The starting design is a 63-residue minibinder with two helices and a short tail, set against the strands and loops of a lipocalin-like domain-containing protein from Flavobacteriia.

Target sequence: MKKIIALGFVFILISCQSKPQEKDLPKMNGYWEIEEVEFPDGNKKVYQVNELIDLFELKNNKGFRTKVKAQLDGSFIKSEMKDAVEIVDSNDVVYLKTKSKYSKMVEKILKINDKELVIENETKIVYHYKKFIPYSKR

Starting binder: NSNLSSVEIYELLFRMEKVFDGMVDILDELEEAGLKEEFKEVRESVEKSFGKVQQLMFRADAL

Backbone model:
């Protein structure tokens, strides 16, 4: 008779998404490509090859977001239009405010590190970006 | 199975934006001619639609 000794360990992990830290916000600078979009109904859209890339150019949490087209030689073709952006760090939430001449958008920054940028929009759609590495440096 | 790439969609949205710029320019001329109140609702509608196009441009890579 083999007695099975069940080692019961209570694994209480309350996984809380922590607010992005102020020291990490400058890591938004640079090029980001869309990897995945999560919809509120649980559906997802996955991207593998991206022609359009987001460029953030921020100083003191203010600056511009520009759509760019990545080239094989490691260069980028910038669009003519830049959207003004501002990061507003509150006690509970870090907001990304995007403004064009006739539009405003307020999003939540859920995660930012050297490789990942996660943003939730006003309708609870979650955008997962990965850091874009220029083809010449791969 | 879209027939358009994200770059092509962005270029079409940019062309729509240029059309809206032209409409705003015409409205500016009408206001300079003293017709601001007569065209107020037209300007509001044009600017609202322009804003919707700009929101789509923010997300063109994810359309």
């Amino acid at each position: 008779m083999k007695k099975i000794i069940a080692l019961g360990f209570v694994f209480i992990l309350i996984s809380c998404q922590s607010k992005p830290q102020e020291k990490d916000l400058p890591k938004m600078n640079g090029y980001w490509e869309i990897e995945e979009v999560e919809f509120p109904d649980g559906n997802k859209k996955v991207y593998q090859v991206n022609e359009l890339i987001d460029l953030f150019e921020l100083k003191n949490n203010k600056g511009f977001r520009t759509k760019v087209k990545a080239q094989l030689d490691g260069s980028f073709i910038k669009s003519e239009m830049k959207d003004a952006v501002e990061i507003v760090d509150s006690n509970d939430v870090v907001y990304l405010k995007t403004k064009s001449k006739y539009s405003k958008m307020v999003e939540k920054i859920l995660k930012i590190n050297d490789k990942e940028l996660v943003i939730e929009n006003e309708t609870k759609i979650v955008y997962h970006y990965k850091k874009f590495i220029p083809y010449s440096k791969r | 199975n879209s027939n358009l790439s994200s770059v092509e969609i962005y270029e079409l949205l940019f062309r729509m934006e240029k059309v809206f710029d032209g409409m705003v320019d015409i409205l500016d001329e009408l206001e300079e001619a003293g017709l601001k109140e007569e065209f107020k609702e037209v300007r509001e509608s044009v600017e609202k639609s322009f804003g919707k196009v700009q929101q789509l441009m923010f997300r063109a890579d994810a359309l």

The binder's first helix lies along target Leu52, Lys67 and Ser79. Its second helix runs past the target's Tyr102 loop toward Met105, and its tail reaches target Ile34, Tyr47 and Tyr127. All structures and binding outcomes here are a model's predictions, with nothing measured at the bench.

Each mutant is made from the working design, the best so far. Mutated residues always belong to the binder, and the residues they contact belong to the target.

## Mutant 1

Problem: Gln54 hydrogen-bonds to target Ser100 and the Tyr102 backbone, while Met57 grazes Lys67. What does Gln54→Tyr/Met57→Gly do?

Solution: Predicted binding is weaker, and the binder cannot be placed reliably. Tyrosine may fail to replace the amide's hydrogen bonds, and glycine may loosen the helix.

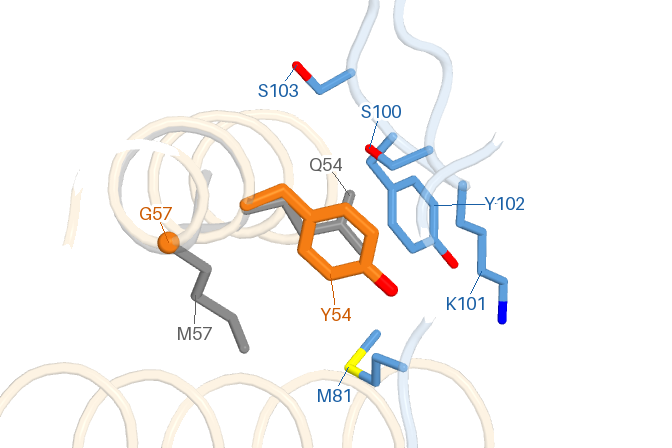
Gln54→Tyr/Met57→Gly near target Met81, Ser100 and Tyr102, with old side chains gray, new ones orange and target residues blue. Only one of the repeated predictions is pictured each time, with dashes for its possible hydrogen bonds; only those that persist from model to model count as bonds in the text.

## Mutant 2

Problem: Val7 touches target Leu52, Gly51 skims Tyr102, Phe58 rests on Thr98 and Met105, and Ala62 meets Tyr127. How does Val7→Glu/Gly51→Gln/Phe58→Asn/Ala62→Ile fare?

Solution: It weakens predicted binding and leaves the pose uncertain. Making two nonpolar contact residues polar is a plausible cause, though no single mutation can be blamed.

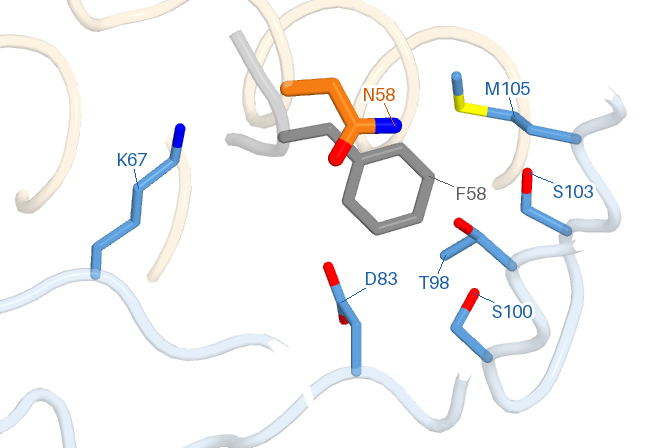
Phe58→Asn among target Asp83, Thr98 and Met105.

## Mutant 3

Problem: Ser6 contacts target Leu52, Phe50 and Gly51 lie by Tyr102, and Phe58 covers Met105. What follows from Ser6→Asp/Phe50→Gln/Gly51→Asn/Phe58→Tyr?

Solution: Much weaker predicted binding follows, with no dependable pose. Losing the ring beside target Tyr102 may contribute, as may adding a hydroxyl at binder position 58.

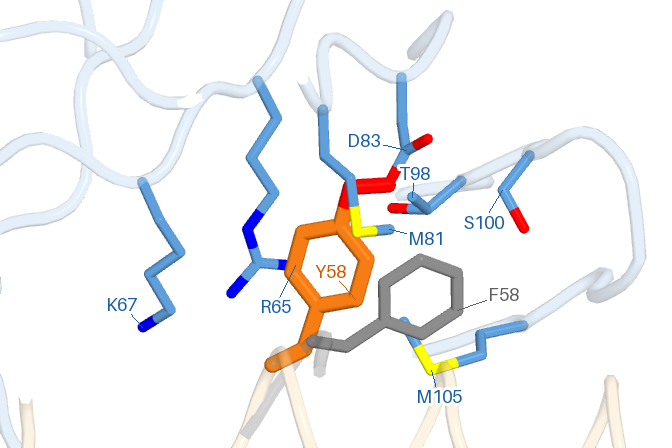
Phe58→Tyr near target Arg65, Asp83 and Met105.

## Mutant 4

Problem: Tyr10 lies against target Leu52 and Lys67 and hydrogen-bonds to Ser79, while Val24 just reaches Tyr102. Does Tyr10→Phe/Val24→Leu matter?

Solution: Predicted binding is about the same, so the starting design stays. Phe10 loses the hydrogen bond but adds target Met81 to its contacts, and Leu24 settles against Tyr102. The ring seems to matter more than its hydroxyl.

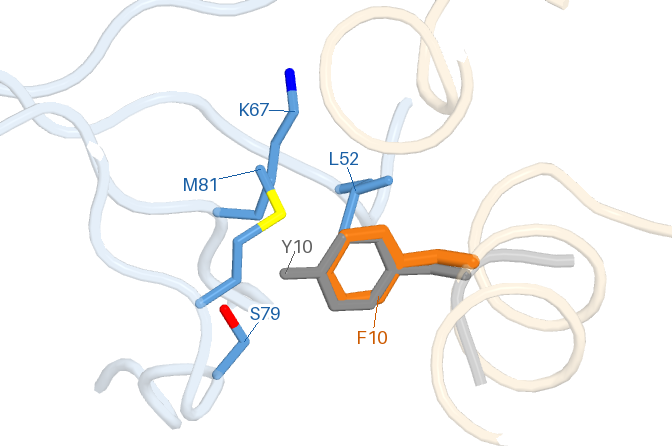
Tyr10→Phe beside target Leu52, Lys67, Ser79 and Met81.

## Mutant 5

Problem: Tyr10, Phe50 and Arg59 touch target Leu52, Tyr102 and Tyr127 respectively, and the Leu63 backbone bonds to Lys45. What about Tyr10→Leu/Phe50→Asn/Arg59→Lys/Leu63→Tyr?

Solution: Binding is predicted to be weaker, and no trustworthy arrangement emerges. Removing two interface rings may cost packing surface.

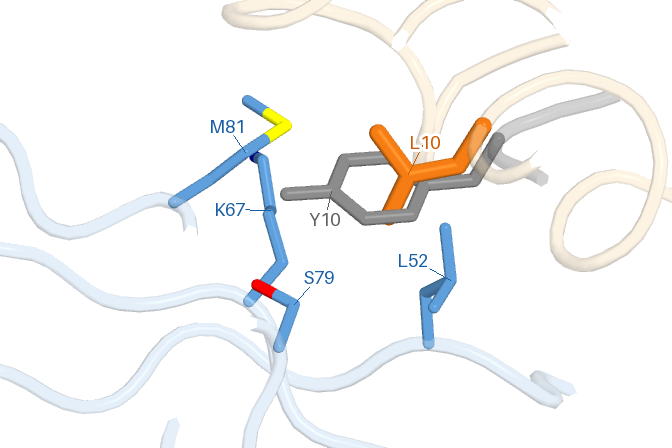
Tyr10→Leu beside target Leu52, Lys67 and Ser79.

## Mutant 6

Problem: Glu17 meets target Met81, Phe58 touches Asp83 and Met105, and the Ala62 and Leu63 backbones bond to Tyr47 and Lys45. Where does Glu17→Trp/Phe58→Asp/Ala62→Asn/Leu63→Trp lead?

Solution: Predicted binding is far weaker, with the binder's placement unresolved. Aspartate at 58 is one suspect, since it would put negative charge near target Asp83 and strip away nonpolar contact.

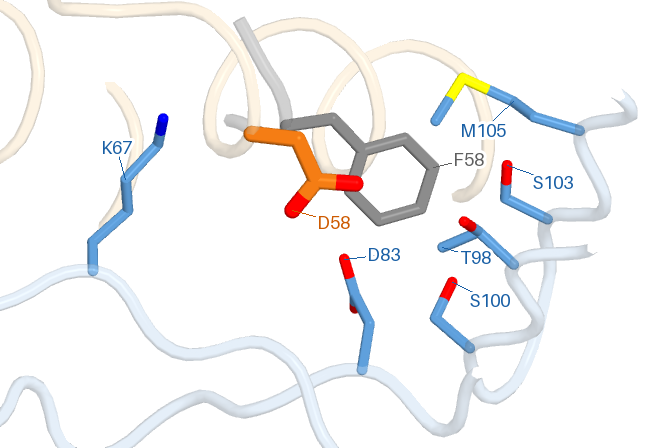
Phe58→Asp near target Asp83, Thr98 and Met105.

## Mutant 7

Problem: Phe50 leans on target Tyr102. Asp61 touches Ile34 and Leu52 and forms a salt bridge with Lys67, close to the like charge of Asp54. What comes of Phe50→Tyr/Asp61→Pro?

Solution: Predicted binding is stronger, and both mutations enter the working design. Tyr50 keeps the Tyr102 contact, while Pro61 touches target Tyr127 and bonds through its backbone to Tyr47. Binder Glu11 and Lys18 gain salt bridges to target Lys69 and Glu80, though binder Tyr10 leaves Ser79. Proline may steady the tail and relieve repulsion, but neither mutation is tested alone.

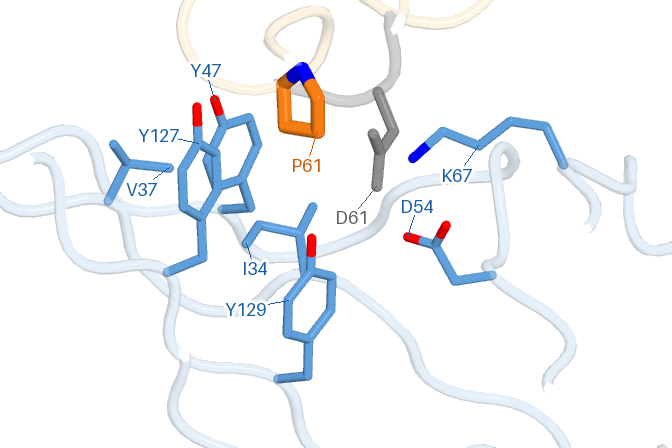
Asp61→Pro among target Tyr47, Asp54, Lys67 and Tyr127.

## Mutant 8

Problem: Glu11 now pairs with target Lys69, and Phe58 contacts Thr98, Ser100 and Ser103 through Met105. How does Glu11→Ser/Phe58→His compare?

Solution: Its predicted binding is weaker. The salt bridge disappears, His58 keeps only Met105, and binder Gln54 and Gln55 lose hydrogen bonds. Both the lost charge and the smaller, more polar ring could contribute.

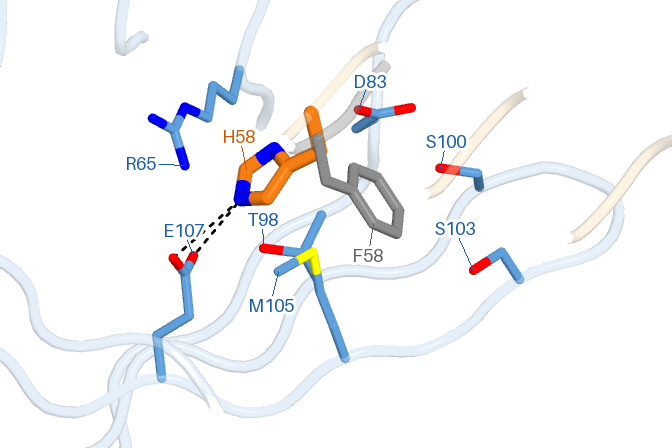
Phe58→His near target Thr98, Ser100 and Met105.

## Mutant 9

Problem: Tyr10 rests on target Leu52 and Lys67, and Phe58 on the patch around Thr98 and Met105. What happens with Tyr10→Phe/Phe58→Ile?

Solution: Predicted binding hardly moves, and neither mutation is kept. Ile58 holds Thr98 and Met105 and makes a backbone hydrogen bond to Lys67, while Phe10 adds Ser79. A branched hydrophobic side chain can apparently stand in for the ring at 58.

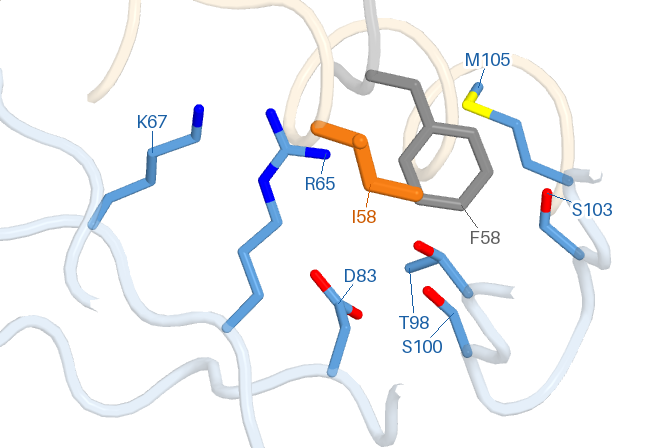
Phe58→Ile near target Lys67, Thr98 and Met105.

## Mutant 10

Problem: Val24 brushes target Tyr102, and Glu47 lies against it. What is the effect of Val24→Trp/Glu47→Ile?

Solution: The pair weakens predicted binding. Trp24 still only brushes Tyr102 and Ile47 still lies against it, so the contacts do not explain the loss.

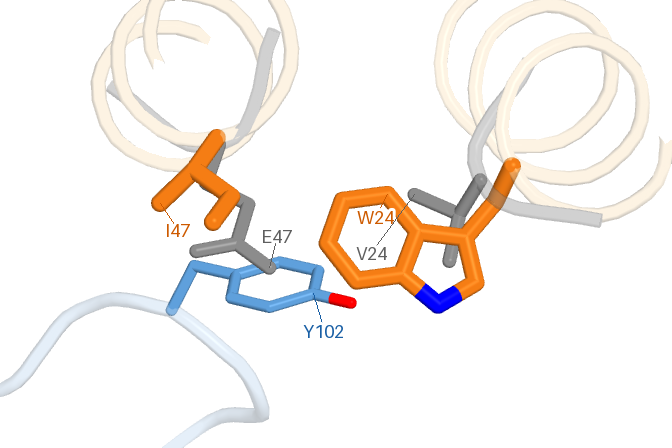
Val24→Trp/Glu47→Ile around target Tyr102.

## Mutant 11

Problem: Glu11 pairs with target Lys69, and Gln55 hydrogen-bonds to Ser103 and the Lys104 backbone. Val24 skims Tyr102, and Arg59 skims Tyr127. What does Glu11→Gln/Val24→Trp/Gln55→Leu/Arg59→Glu bring?

Solution: Modelled binding is much weaker, without a reliable pose. Removing charge at 11 and hydrogen bonding at 55 while reversing charge at 59 probably spoils the polar match.

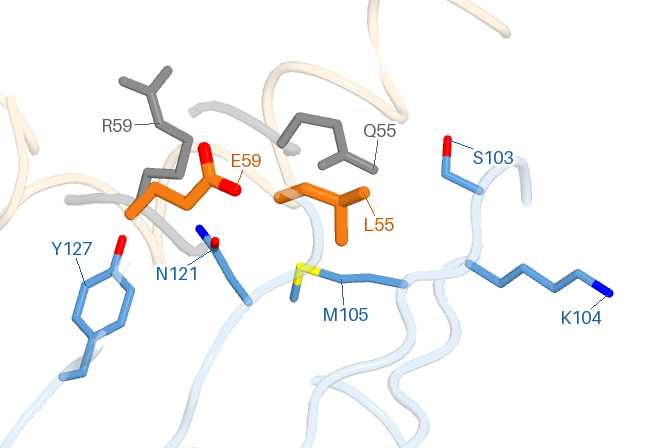
Gln55→Leu/Arg59→Glu near target Ser103, Lys104 and Tyr127.

## Mutant 12

Problem: Val24 scarcely reaches target Tyr102, and Leu35 has no lasting target contact. Does Val24→Leu/Leu35→Ala shift anything?

Solution: Predicted binding is essentially unchanged, and the working design stands. Leu24 again makes fuller contact with Tyr102, which appears to be worth little.

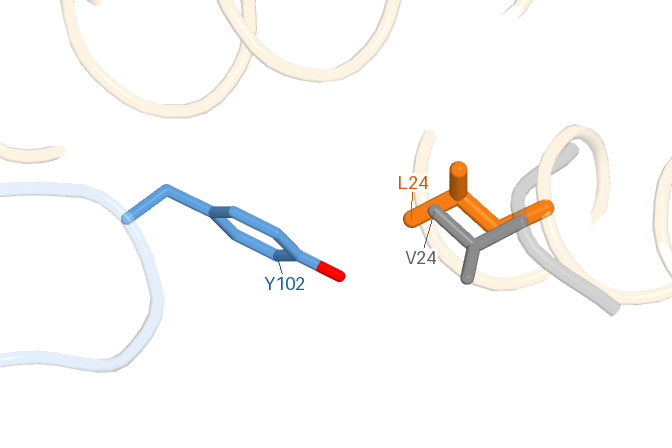
Val24→Leu beside target Tyr102.

## Mutant 13

Problem: Gln54 hydrogen-bonds to target Ser100 and the backbones of Tyr102 and Ser103, while Phe58 covers Thr98 and Met105. How does Gln54→Glu/Phe58→Ile do?

Solution: It strengthens predicted binding, and both mutations carry forward. Glu54 bonds to the target backbone at Lys101, Tyr102 and Ser103, and to the Ser103 side chain. Ile58 touches Asp83, Thr98 and Met105. A carboxylate suits a loop offering several backbone NH groups, and isoleucine made little difference in mutant 9, so glutamate is the likelier contributor, although it is not isolated.

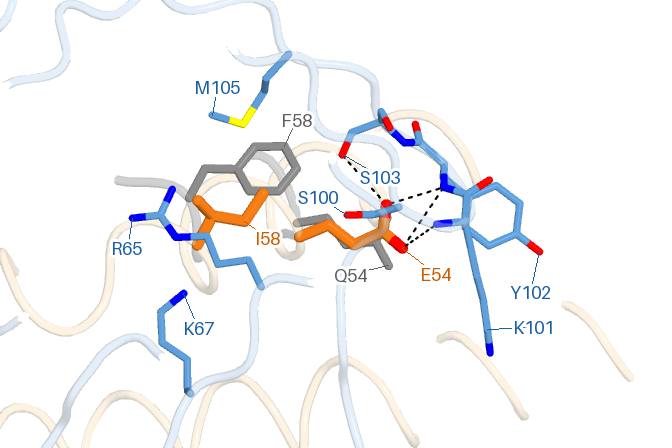
Gln54→Glu/Phe58→Ile by target Ser100 through Ser103 and Met105.

## Mutant 14

Problem: Tyr10 again bonds to target Ser79, Leu12 has no steady partner, Gln55 touches Ser103 and Met105, and Pro61 meets Ile34, Leu52 and Lys67. What about Tyr10→Phe/Leu12→Ile/Gln55→Arg/Pro61→Asp?

Solution: Predicted binding stays level, so nothing is adopted. Arg55 pairs with target Glu122, and Asp61 regains both its Lys67 salt bridge and its closeness to Asp54. Gains and losses may cancel, and proline does not appear essential.

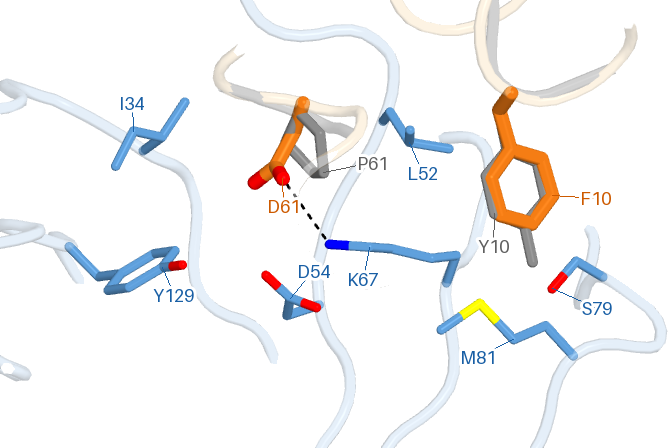
Tyr10→Phe/Pro61→Asp near target Leu52, Asp54, Lys67 and Ser79.

## Mutant 15

Problem: Gln55 touches target Ser103 and Met105. Ala62 sits against Ile34 and Tyr127, its backbone bonded to Tyr47. What results from Gln55→Phe/Ala62→Leu?

Solution: Predicted binding is far weaker. Phe55 keeps only Met105. Leu62 reaches target Val37 but lacks the Tyr47 hydrogen bond, and binder Leu63 loses its bond to Lys45. The added bulk may push the tail off its backbone anchors.

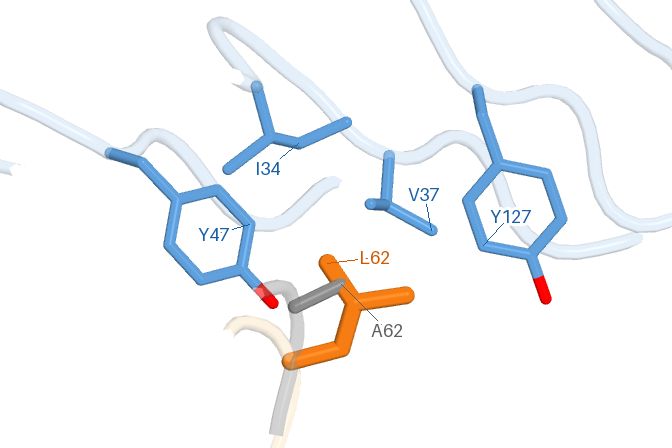
Ala62→Leu among target Ile34, Val37, Tyr47 and Tyr127.

## Mutant 16

Problem: Tyr10 bonds to target Ser79, while Met57 lightly touches Lys67 and Met81. How does Tyr10→Phe/Met57→Leu turn out?

Solution: There is no real change in predicted binding, and the working design remains. Both new side chains contact target Met81, perhaps offsetting the lost hydrogen bond.

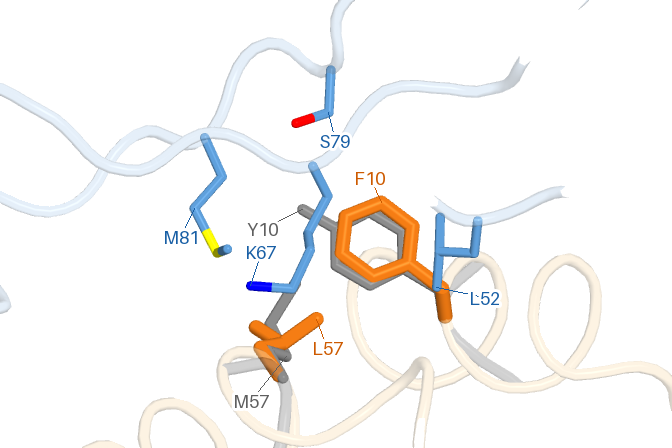
Tyr10→Phe/Met57→Leu near target Lys67, Ser79 and Met81.

## Mutant 17

Problem: Glu17 grazes target Met81, and Glu47 rests on Tyr102. What does Glu17→Tyr/Glu47→Asp change?

Solution: Binding is predicted to weaken. Tyr17 makes fuller contact with Met81 and Asp47 retains Tyr102, so the contacts offer no clear cause. Aspartate's lower tendency to form a helix is one possibility.

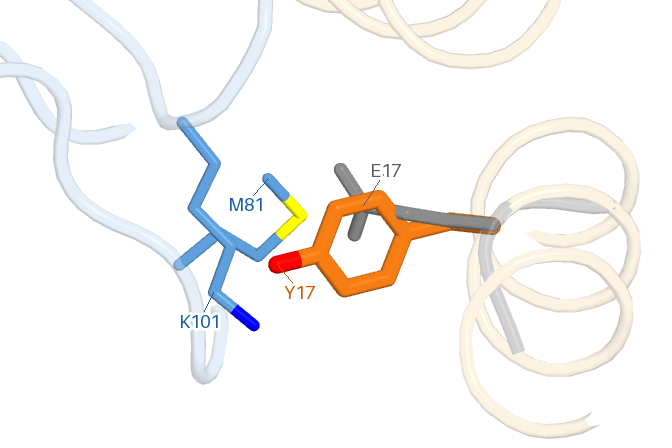
Glu17→Tyr near target Met81 and Lys101.

## Mutant 18

Problem: Val7 nestles against target Glu51, Leu52 and Lys69, and Tyr50 against Tyr102. Where does Val7→Ala/Tyr50→Arg leave the design?

Solution: It leaves predicted binding weaker. Ala7 reaches only Glu51. Arg50 still touches Tyr102, but binder Asp21 and Glu54 lose their bonds to target Lys101. Thinner packing and a disturbed hold on the loop are both plausible causes.

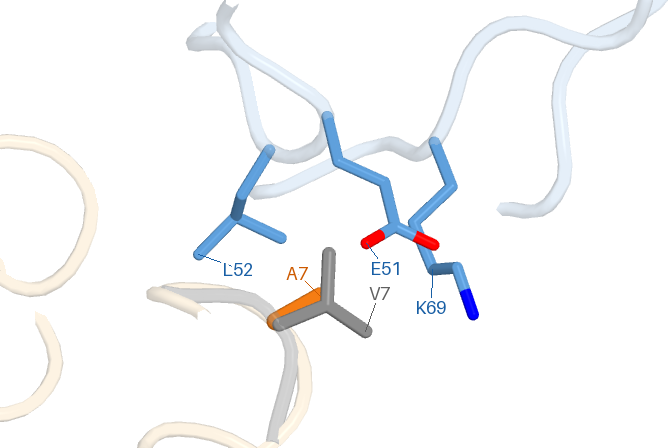
Val7→Ala beside target Glu51, Leu52 and Lys69.

## Mutant 19

Problem: Phe14, Glu17, Met57 and Ala60 make glancing contacts with target Glu80, Met81, Lys67 and Leu52 respectively. What comes of Phe14→Val/Glu17→Arg/Met57→Leu/Ala60→Val?

Solution: Predicted binding is stronger, and all four are kept. Val60 presses on Leu52 and makes a backbone hydrogen bond to Lys67, Arg17 lies on Met81, and binder Arg59 pairs with target Glu107 despite nearing Arg65. Val14 has no stable contact and Leu57 remains marginal. Better filling beside Leu52 may help, though the credit cannot be divided.

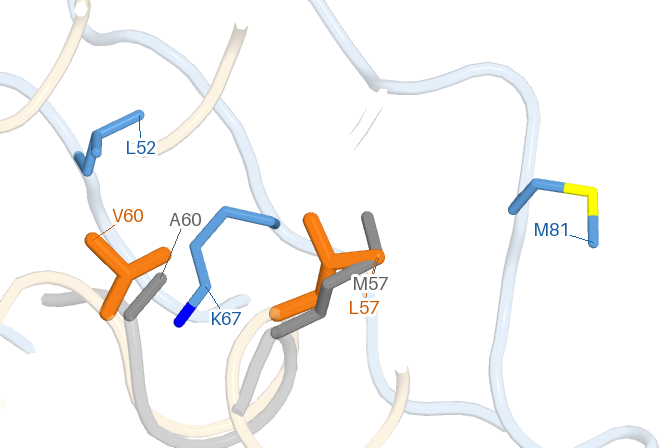
Met57→Leu/Ala60→Val near target Leu52, Lys67 and Met81.

## What the target wants

The best design overall combines mutants 7, 13 and 19. Its predicted binding is far stronger than the starting design's, and its interface is modelled with confidence.

Final binder: NSNLSSVEIYELLVRMRKVFDGMVDILDELEEAGLKEEFKEVRESVEKSYGKVEQLLIRVPAL

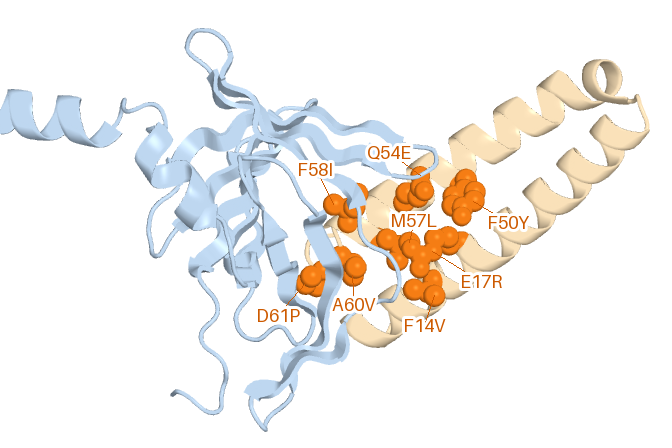
The final complex, with the target pale blue, the binder pale orange and side chains that differ from the start as orange spheres.

Because mutations always come in groups, these lessons are inferences. At the target's Lys101 to Ser103 stretch, the predictions favor a hydrogen-bond acceptor such as glutamate at binder position 54, supported by an aromatic ring at 50, glutamate at 47 and a polar side chain at 55. Against target Met105, they favor isoleucine or phenylalanine at 58.

Around target Leu52, they favor valine at binder positions 7 and 60 and a ring at 10, with or without its hydroxyl. The favored tail has proline or aspartate at 61 and a small residue at 62, with the backbone at 63 reaching target Lys45. Binder Glu11, Asp21 and Arg59 complement the charges of target Lys69, Lys101 and Glu107.

The predictions argue against combinations that make position 58 polar, remove the ring at 50, shrink or charge position 7, or put bulky hydrophobic side chains at 55 and 62.